Computed changes to a minibinder for the cysteine protease Prp

The target is the ribosomal-processing cysteine protease Prp from Paenibacillus; the sequence used may be one domain of it.
Target sequence: MDNRINITDPFFQDYDQQKDIERQRAILDEEVRDPFIITFYFNAQDHDSIYGFIAKGTTGFTQYGYDIIAAGVSSLSINTINSIKQFTEDAAEIETKKNFAKCIIKGRVSKEAIILFKSLRLGMYAIQSTYGEKFITIEEVKLGKSKKIFGWLG
Starting binder sequence: SDPLEHLEVAEIIASGMDPATAAVLRRAIAVVKRHPNPEERAQRLLDAIFSDDDEEGAATVRRILQ
No binding was measured for any design here: the structures and the effects on affinity are all computed predictions.

1. The first design makes two changes at the start of the binder, S1N and E5I. In the parent, here the starting design, S1 only grazes the target's E139. E5, on helix 1, packs against the target's I54 and forms a salt bridge with its K56. According to the prediction, the S1N/E5I variant binds the target worse than the parent, which is kept. The variant's pose is too uncertain to read contacts from. A likely factor is that isoleucine has no charge to pair with K56, though S1N may contribute too.

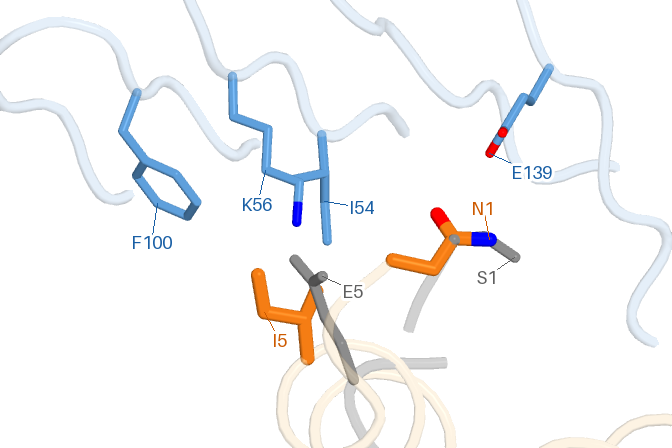
Close-up of E5I and S1N, with the old side chains in gray, the new ones in orange and the target's I54, K56, F100 and E139 in blue. Dashes in these pictures mark polar contacts in a single prediction; the text counts only contacts that most of the models share.

2. The next design combines D53E, in the loop before helix 4, with A58S on that helix. D53 has no lasting contact with the target, while A58 packs against the target's W152. D53E/A58S probably impairs binding, so the parent stays. No reliable pose comes with this variant. Serine puts a polar hydroxyl where a small nonpolar side chain met an aromatic ring, which may cost something, but the two changes can't be separated.

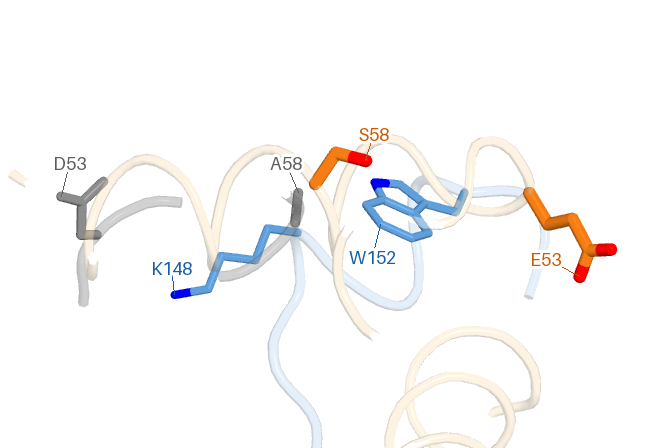
Close-up of A58S and D53E, the variant laid onto the earlier design's pose, with the target's K148 and W152.

3. Here two helix 1 residues change together, H6I and I12T. H6 hydrogen-bonds to the target's Y41 and packs on it; I12 packs on the target's E93, I104 and K106. Where H6I/I12T is made, this binder's predicted affinity slips, and the parent is retained. The new contacts can't be read with confidence. Isoleucine can't replace histidine's hydrogen bond, and threonine is more polar than isoleucine beside I104; either could matter.

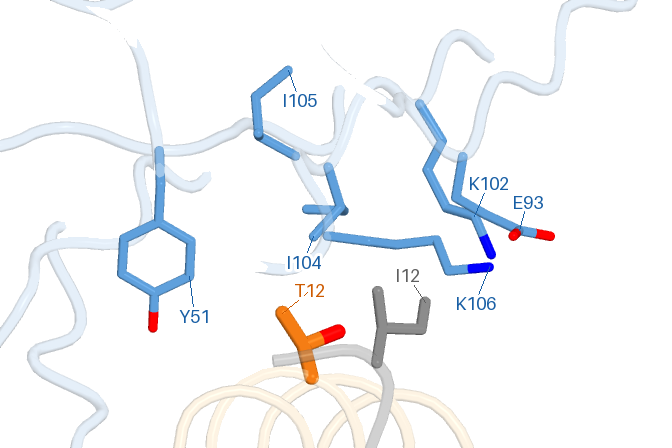
Close-up of I12T, the variant laid onto the earlier design's pose, with the target's Y51, E93, K102, I104, I105 and K106.

4. S51G is a single change in the loop between helices 3 and 4. The backbone of S51, not its side chain, hydrogen-bonds to the target's K148. In our computational screen, S51G was predicted to weaken binding, and the parent carries on. The pose is again unclear. Glycine still has the backbone groups for that bond, so a fair guess is that its extra flexibility makes the loop harder to hold in place.

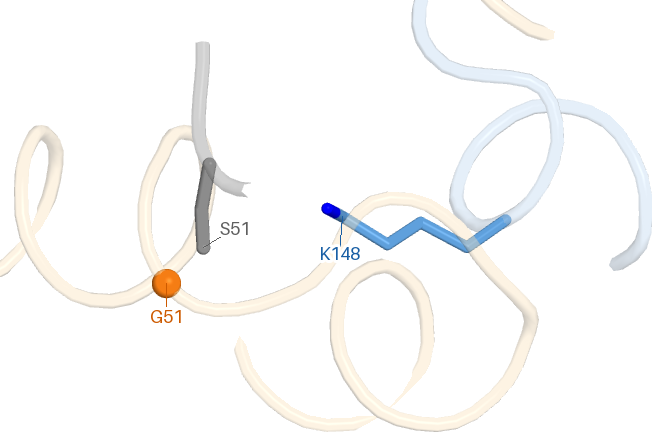
Close-up of S51G, the variant laid onto the earlier design's pose, with the target's K148.

5. V9I on helix 1 is paired with F50L on helix 3. V9 packs on the target's Y41, I104 and L143, and F50 packs on its K142 and L143. The way I see it, V9I/F50L is a predicted loss for binding, and the parent is unchanged. No trustworthy contacts emerge. Both replacements are nonpolar, so polarity isn't the issue; a change of size and shape on both sides of L143 may be, with the blame unassigned.

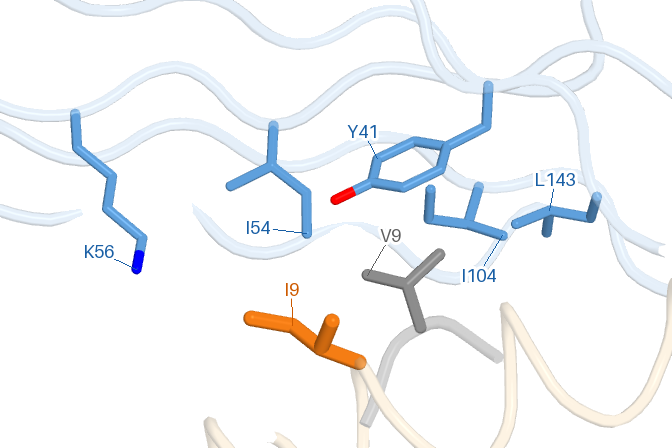
Close-up of V9I, with the target's Y41, I54, K56, I104 and L143.

6. This design joins D52Q, in the loop before helix 4, to V61K on that helix. D52 makes only slight contact with the target's K148, and V61 packs on its W152. The D52Q/V61K variant's grip on the target is predicted to be looser than before, so it is set aside. Its pose can't be trusted in detail. The pair removes a negative charge and adds a positive one near a target segment that holds K147 and K148, which probably doesn't help.

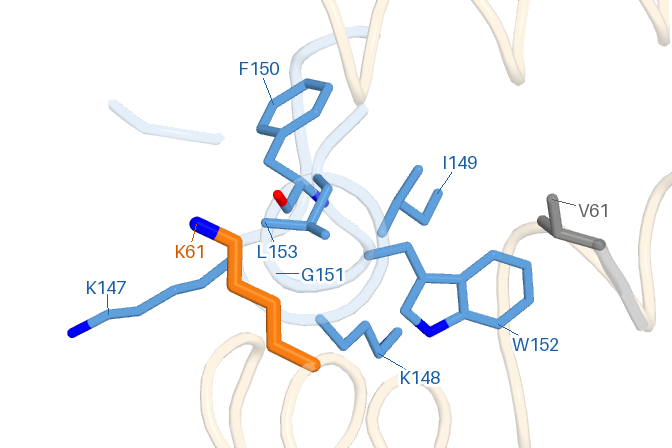
Close-up of V61K, the variant laid onto the earlier design's pose, with the target's K147, K148, I149, F150, G151, W152 and L153.

7. D53P changes a loop residue that has no stable contact with the target. According to the prediction, the D53P variant binds the target worse than the parent, which remains in place. With no dependable pose and no contact to lose, the interface doesn't explain this result. Proline restricts the backbone, so the loop leading into helix 4 may no longer take the shape it needs.

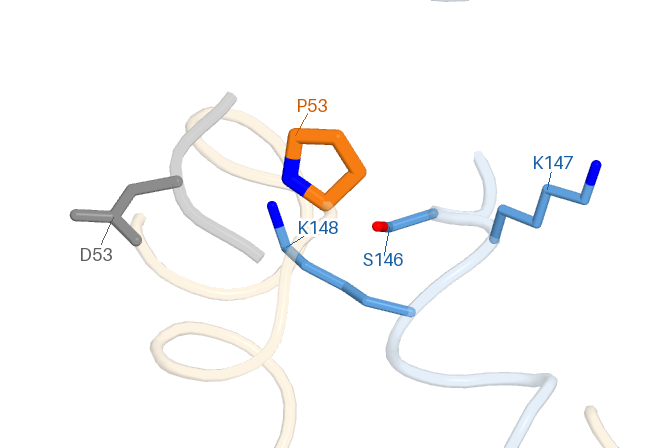
Close-up of D53P, the variant laid onto the earlier design's pose, with the target's S146, K147 and K148.

8. F50E returns to helix 3, where F50 packs on the target's K142 and L143. F50E probably impairs binding, and the parent holds its place. The model gives no firm view of what E50 touches. Glutamate could in principle attract K142, but it gives up a large nonpolar surface next to L143. Since this is the only change, the predicted loss belongs to it.

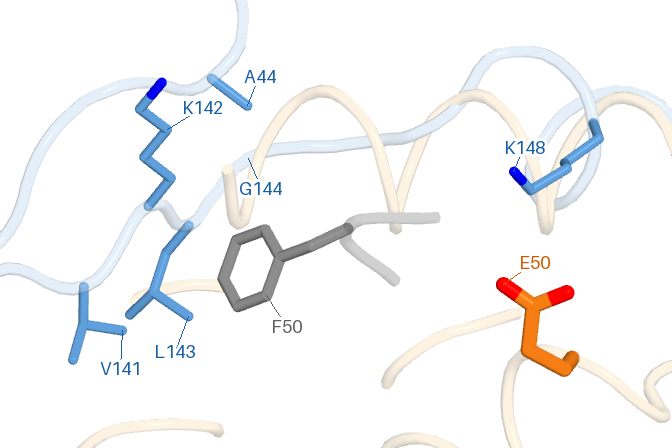
Close-up of F50E, the variant laid onto the earlier design's pose, with the target's A44, V141, K142, L143, G144 and K148.

9. H6A removes the helix 1 histidine that hydrogen-bonds to the target's Y41 and packs on it. Where H6A is made, this binder's predicted affinity is preserved; with no gain, the parent is not replaced. A6 itself has no steady partner, and the binder settles differently. I12 now packs on the target's Y41 and I54, and its backbone hydrogen-bonds to Y51, while E5 loses I54 and V9 loses Y41 and I104. The new contacts may offset the lost ones.

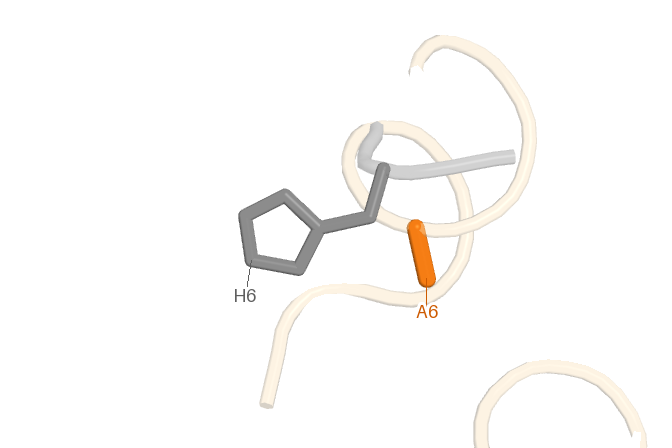
Close-up of H6A, the old binder laid onto the new pose, with no target residue near enough to be drawn.

10. R41L on helix 3 is combined with S51G in the loop after it. R41 has no steady contact with the target; S51 has its backbone hydrogen bond to K148. In our computational screen, R41L/S51G was predicted to strengthen binding by a large margin, and it becomes the new parent. Neither new residue holds the target steadily. Instead, I13 now packs on the target's I104 and shares a backbone hydrogen bond with G107, and M17 packs on G107, while I12 loses K106 and I13 loses L143. S51G alone was a predicted loss in the starting design, so the gain seems to need R41L, alone or in combination. The contacts don't show how.

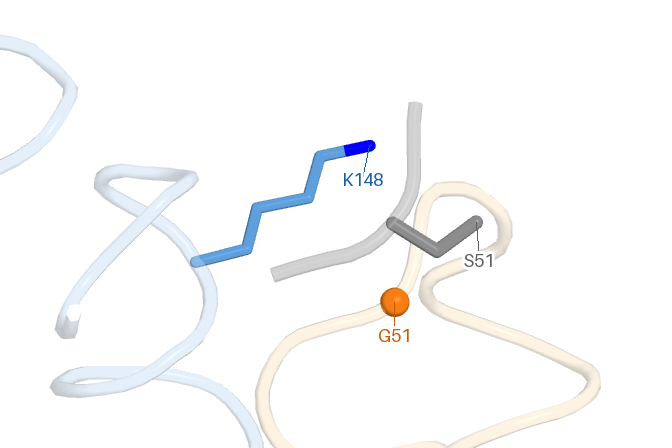
Close-up of S51G, with the target's K148.

11. On the new parent, I13A on helix 1 is made with I49E on helix 3. I13 packs on the target's Y51 and I104 and shares the backbone hydrogen bond with G107; I49 packs on the target's L153. The way I see it, I13A/I49E is a large predicted loss for binding, and it goes no further. The pose becomes unreliable. One change trims a nonpolar side chain and the other puts a charge in place of one, so both may well hurt.

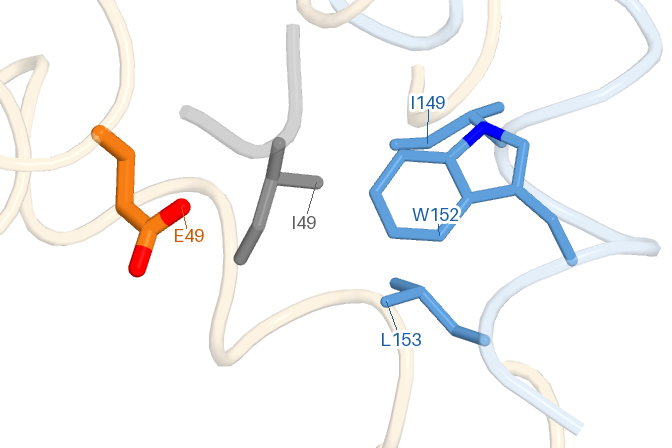
Close-up of I49E, the variant laid onto the earlier design's pose, with the target's I149, W152 and L153.

12. I12V on helix 1 comes with D52H in the loop before helix 4. I12 packs on the target's E93 and I104, and D52 now forms a salt bridge with its K145. The I12V/D52H variant's grip on the target is predicted to be looser than before, and the parent stands. V12 keeps both of its partners, but H52 has no steady one, although L25 gains packing on the target's F150. Losing the negative charge opposite K145 is the most visible cost, while valine's smaller size may add to it.

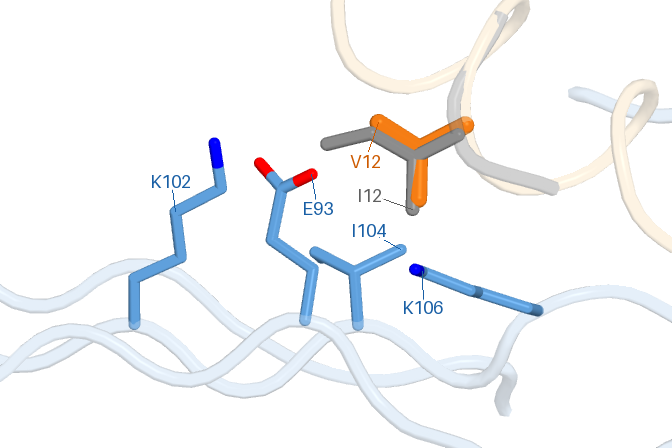
Close-up of I12V, with the target's E93, K102, I104 and K106.

13. H6Y and I12S change helix 1 at two positions. H6 hydrogen-bonds to the target's Y41 and packs on Y41 and V141; I12 packs on E93 and I104. According to the prediction, the H6Y/I12S variant binds the target far worse than the parent, which is kept. No contacts can be assigned to it with confidence. Serine is small and polar where isoleucine met I104, a plausible source of trouble, but the bulkier tyrosine may share in it.

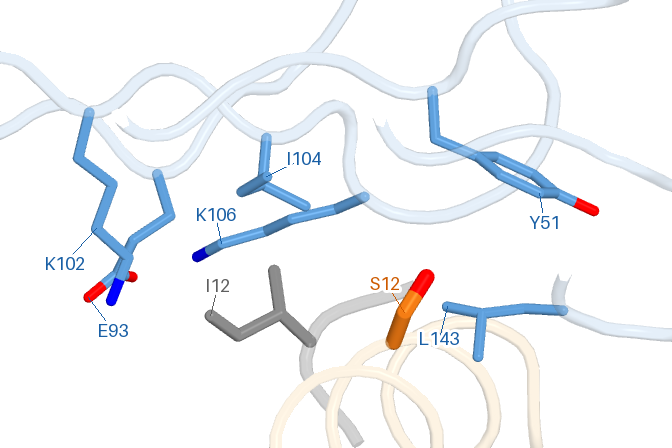
Close-up of I12S, the variant laid onto the earlier design's pose, with the target's Y51, E93, K102, I104, K106 and L143.

14. D47N swaps a charged residue for a neutral one of similar size on helix 3. D47 has no steady contact with the target. D47N probably makes no difference to binding, and the parent continues without it. N47 doesn't find a steady partner either, which fits a position that sits away from the interface.

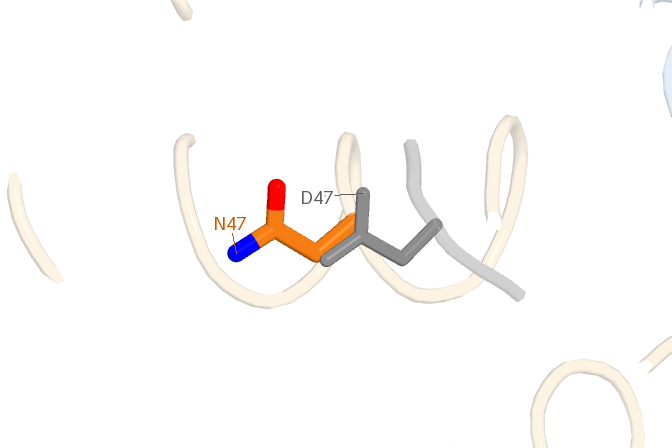
Close-up of D47N, with no target residue near enough to be drawn.

15. M17D lies in the loop between helices 1 and 2, where M17 packs on the target's G107 and F150. Where M17D is made, this binder's predicted affinity climbs, and the variant becomes the parent. D17 still packs on G107 but no longer on F150. I49 takes up packing on F150, and R62 packs on the target's W152 and L153. A negative charge may suit this spot because the target's K106 and R108 flank G107, though no salt bridge is seen.

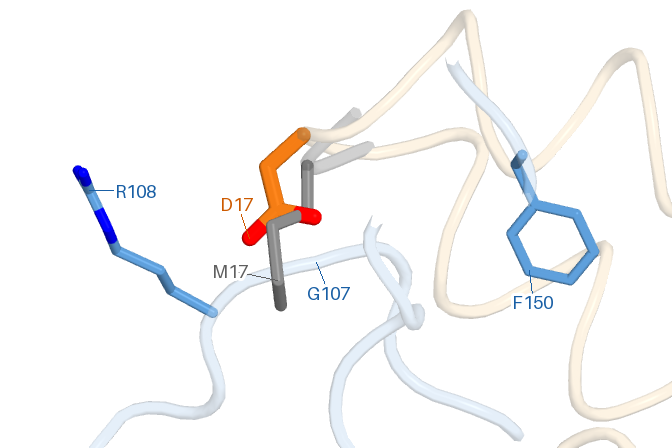
Close-up of M17D, with the target's G107, R108 and F150.

16. D47N is made again, this time with E55P on helix 4. Neither D47 nor E55 has a steady contact with the target. In our computational screen, D47N/E55P was predicted to leave binding unchanged, so the parent is not replaced. The new residues also stay clear of the target, although the backbone of I49 gains a hydrogen bond to the target's S146. That extra bond brings no predicted benefit.

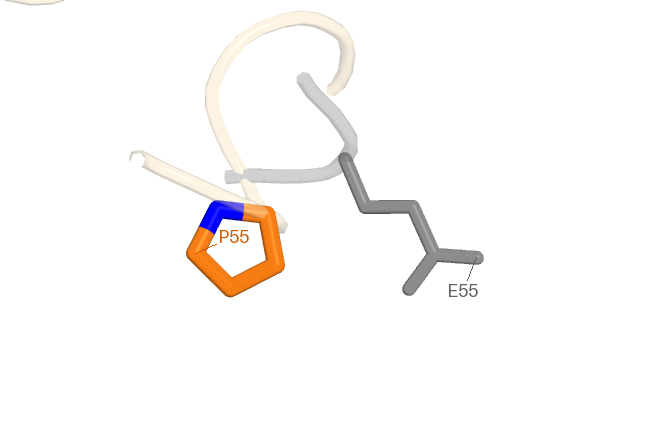
Close-up of E55P, with no target residue near enough to be drawn.

The best design overall is therefore the one carrying R41L, S51G and M17D, predicted to bind far better than the starting design.
Final binder sequence: SDPLEHLEVAEIIASGDDPATAAVLRRAIAVVKRHPNPEELAQRLLDAIFGDDDEEGAATVRRILQ

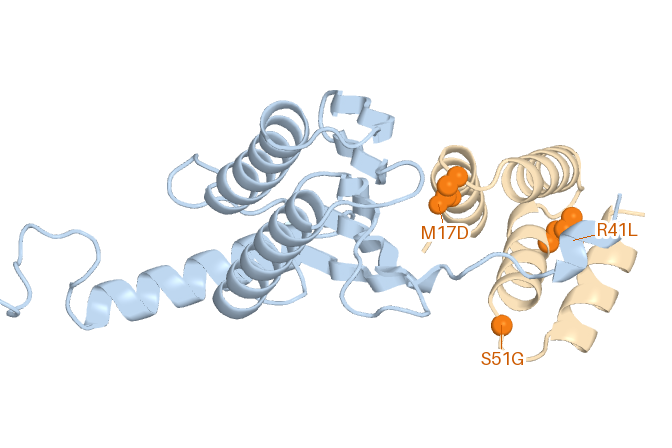
The whole final complex, with the target in pale blue, the binder in pale orange and the side chains that differ from the start as orange spheres.

What the predictions favor for this target is a mostly nonpolar binder surface with a few well-placed charges. Helix 1 carries much of it: V9, I12 and I13 pack among the target's Y41, Y51, I104 and L143. Isoleucine is the safest choice at position 12, since threonine, serine and valine each came with a predicted loss, though always alongside another change. E5 pairs with K56, and replacing it with a nonpolar residue looks unwise. H6 is less critical than its hydrogen bond suggests, because alanine was predicted to do as well in the starting design.

On helix 3, position 50 wants a large nonpolar side chain: glutamate alone was a predicted loss, and leucine did no better alongside V9I. I49, A58 and V61 meet the nonpolar end of the target around I149, F150, W152 and L153, so polar or charged replacements there are best avoided, although each was tried only with a partner.

Among the loops, position 17 favors aspartate over methionine. Position 52 appears to want its negative charge near the target's lysines, and position 53 should not be proline. Glycine at 51 depends on its setting: a predicted loss alone, but part of a large predicted gain with R41L. Positions 47 and 55 tolerate change without improving the prediction, so they are poor places to look for affinity.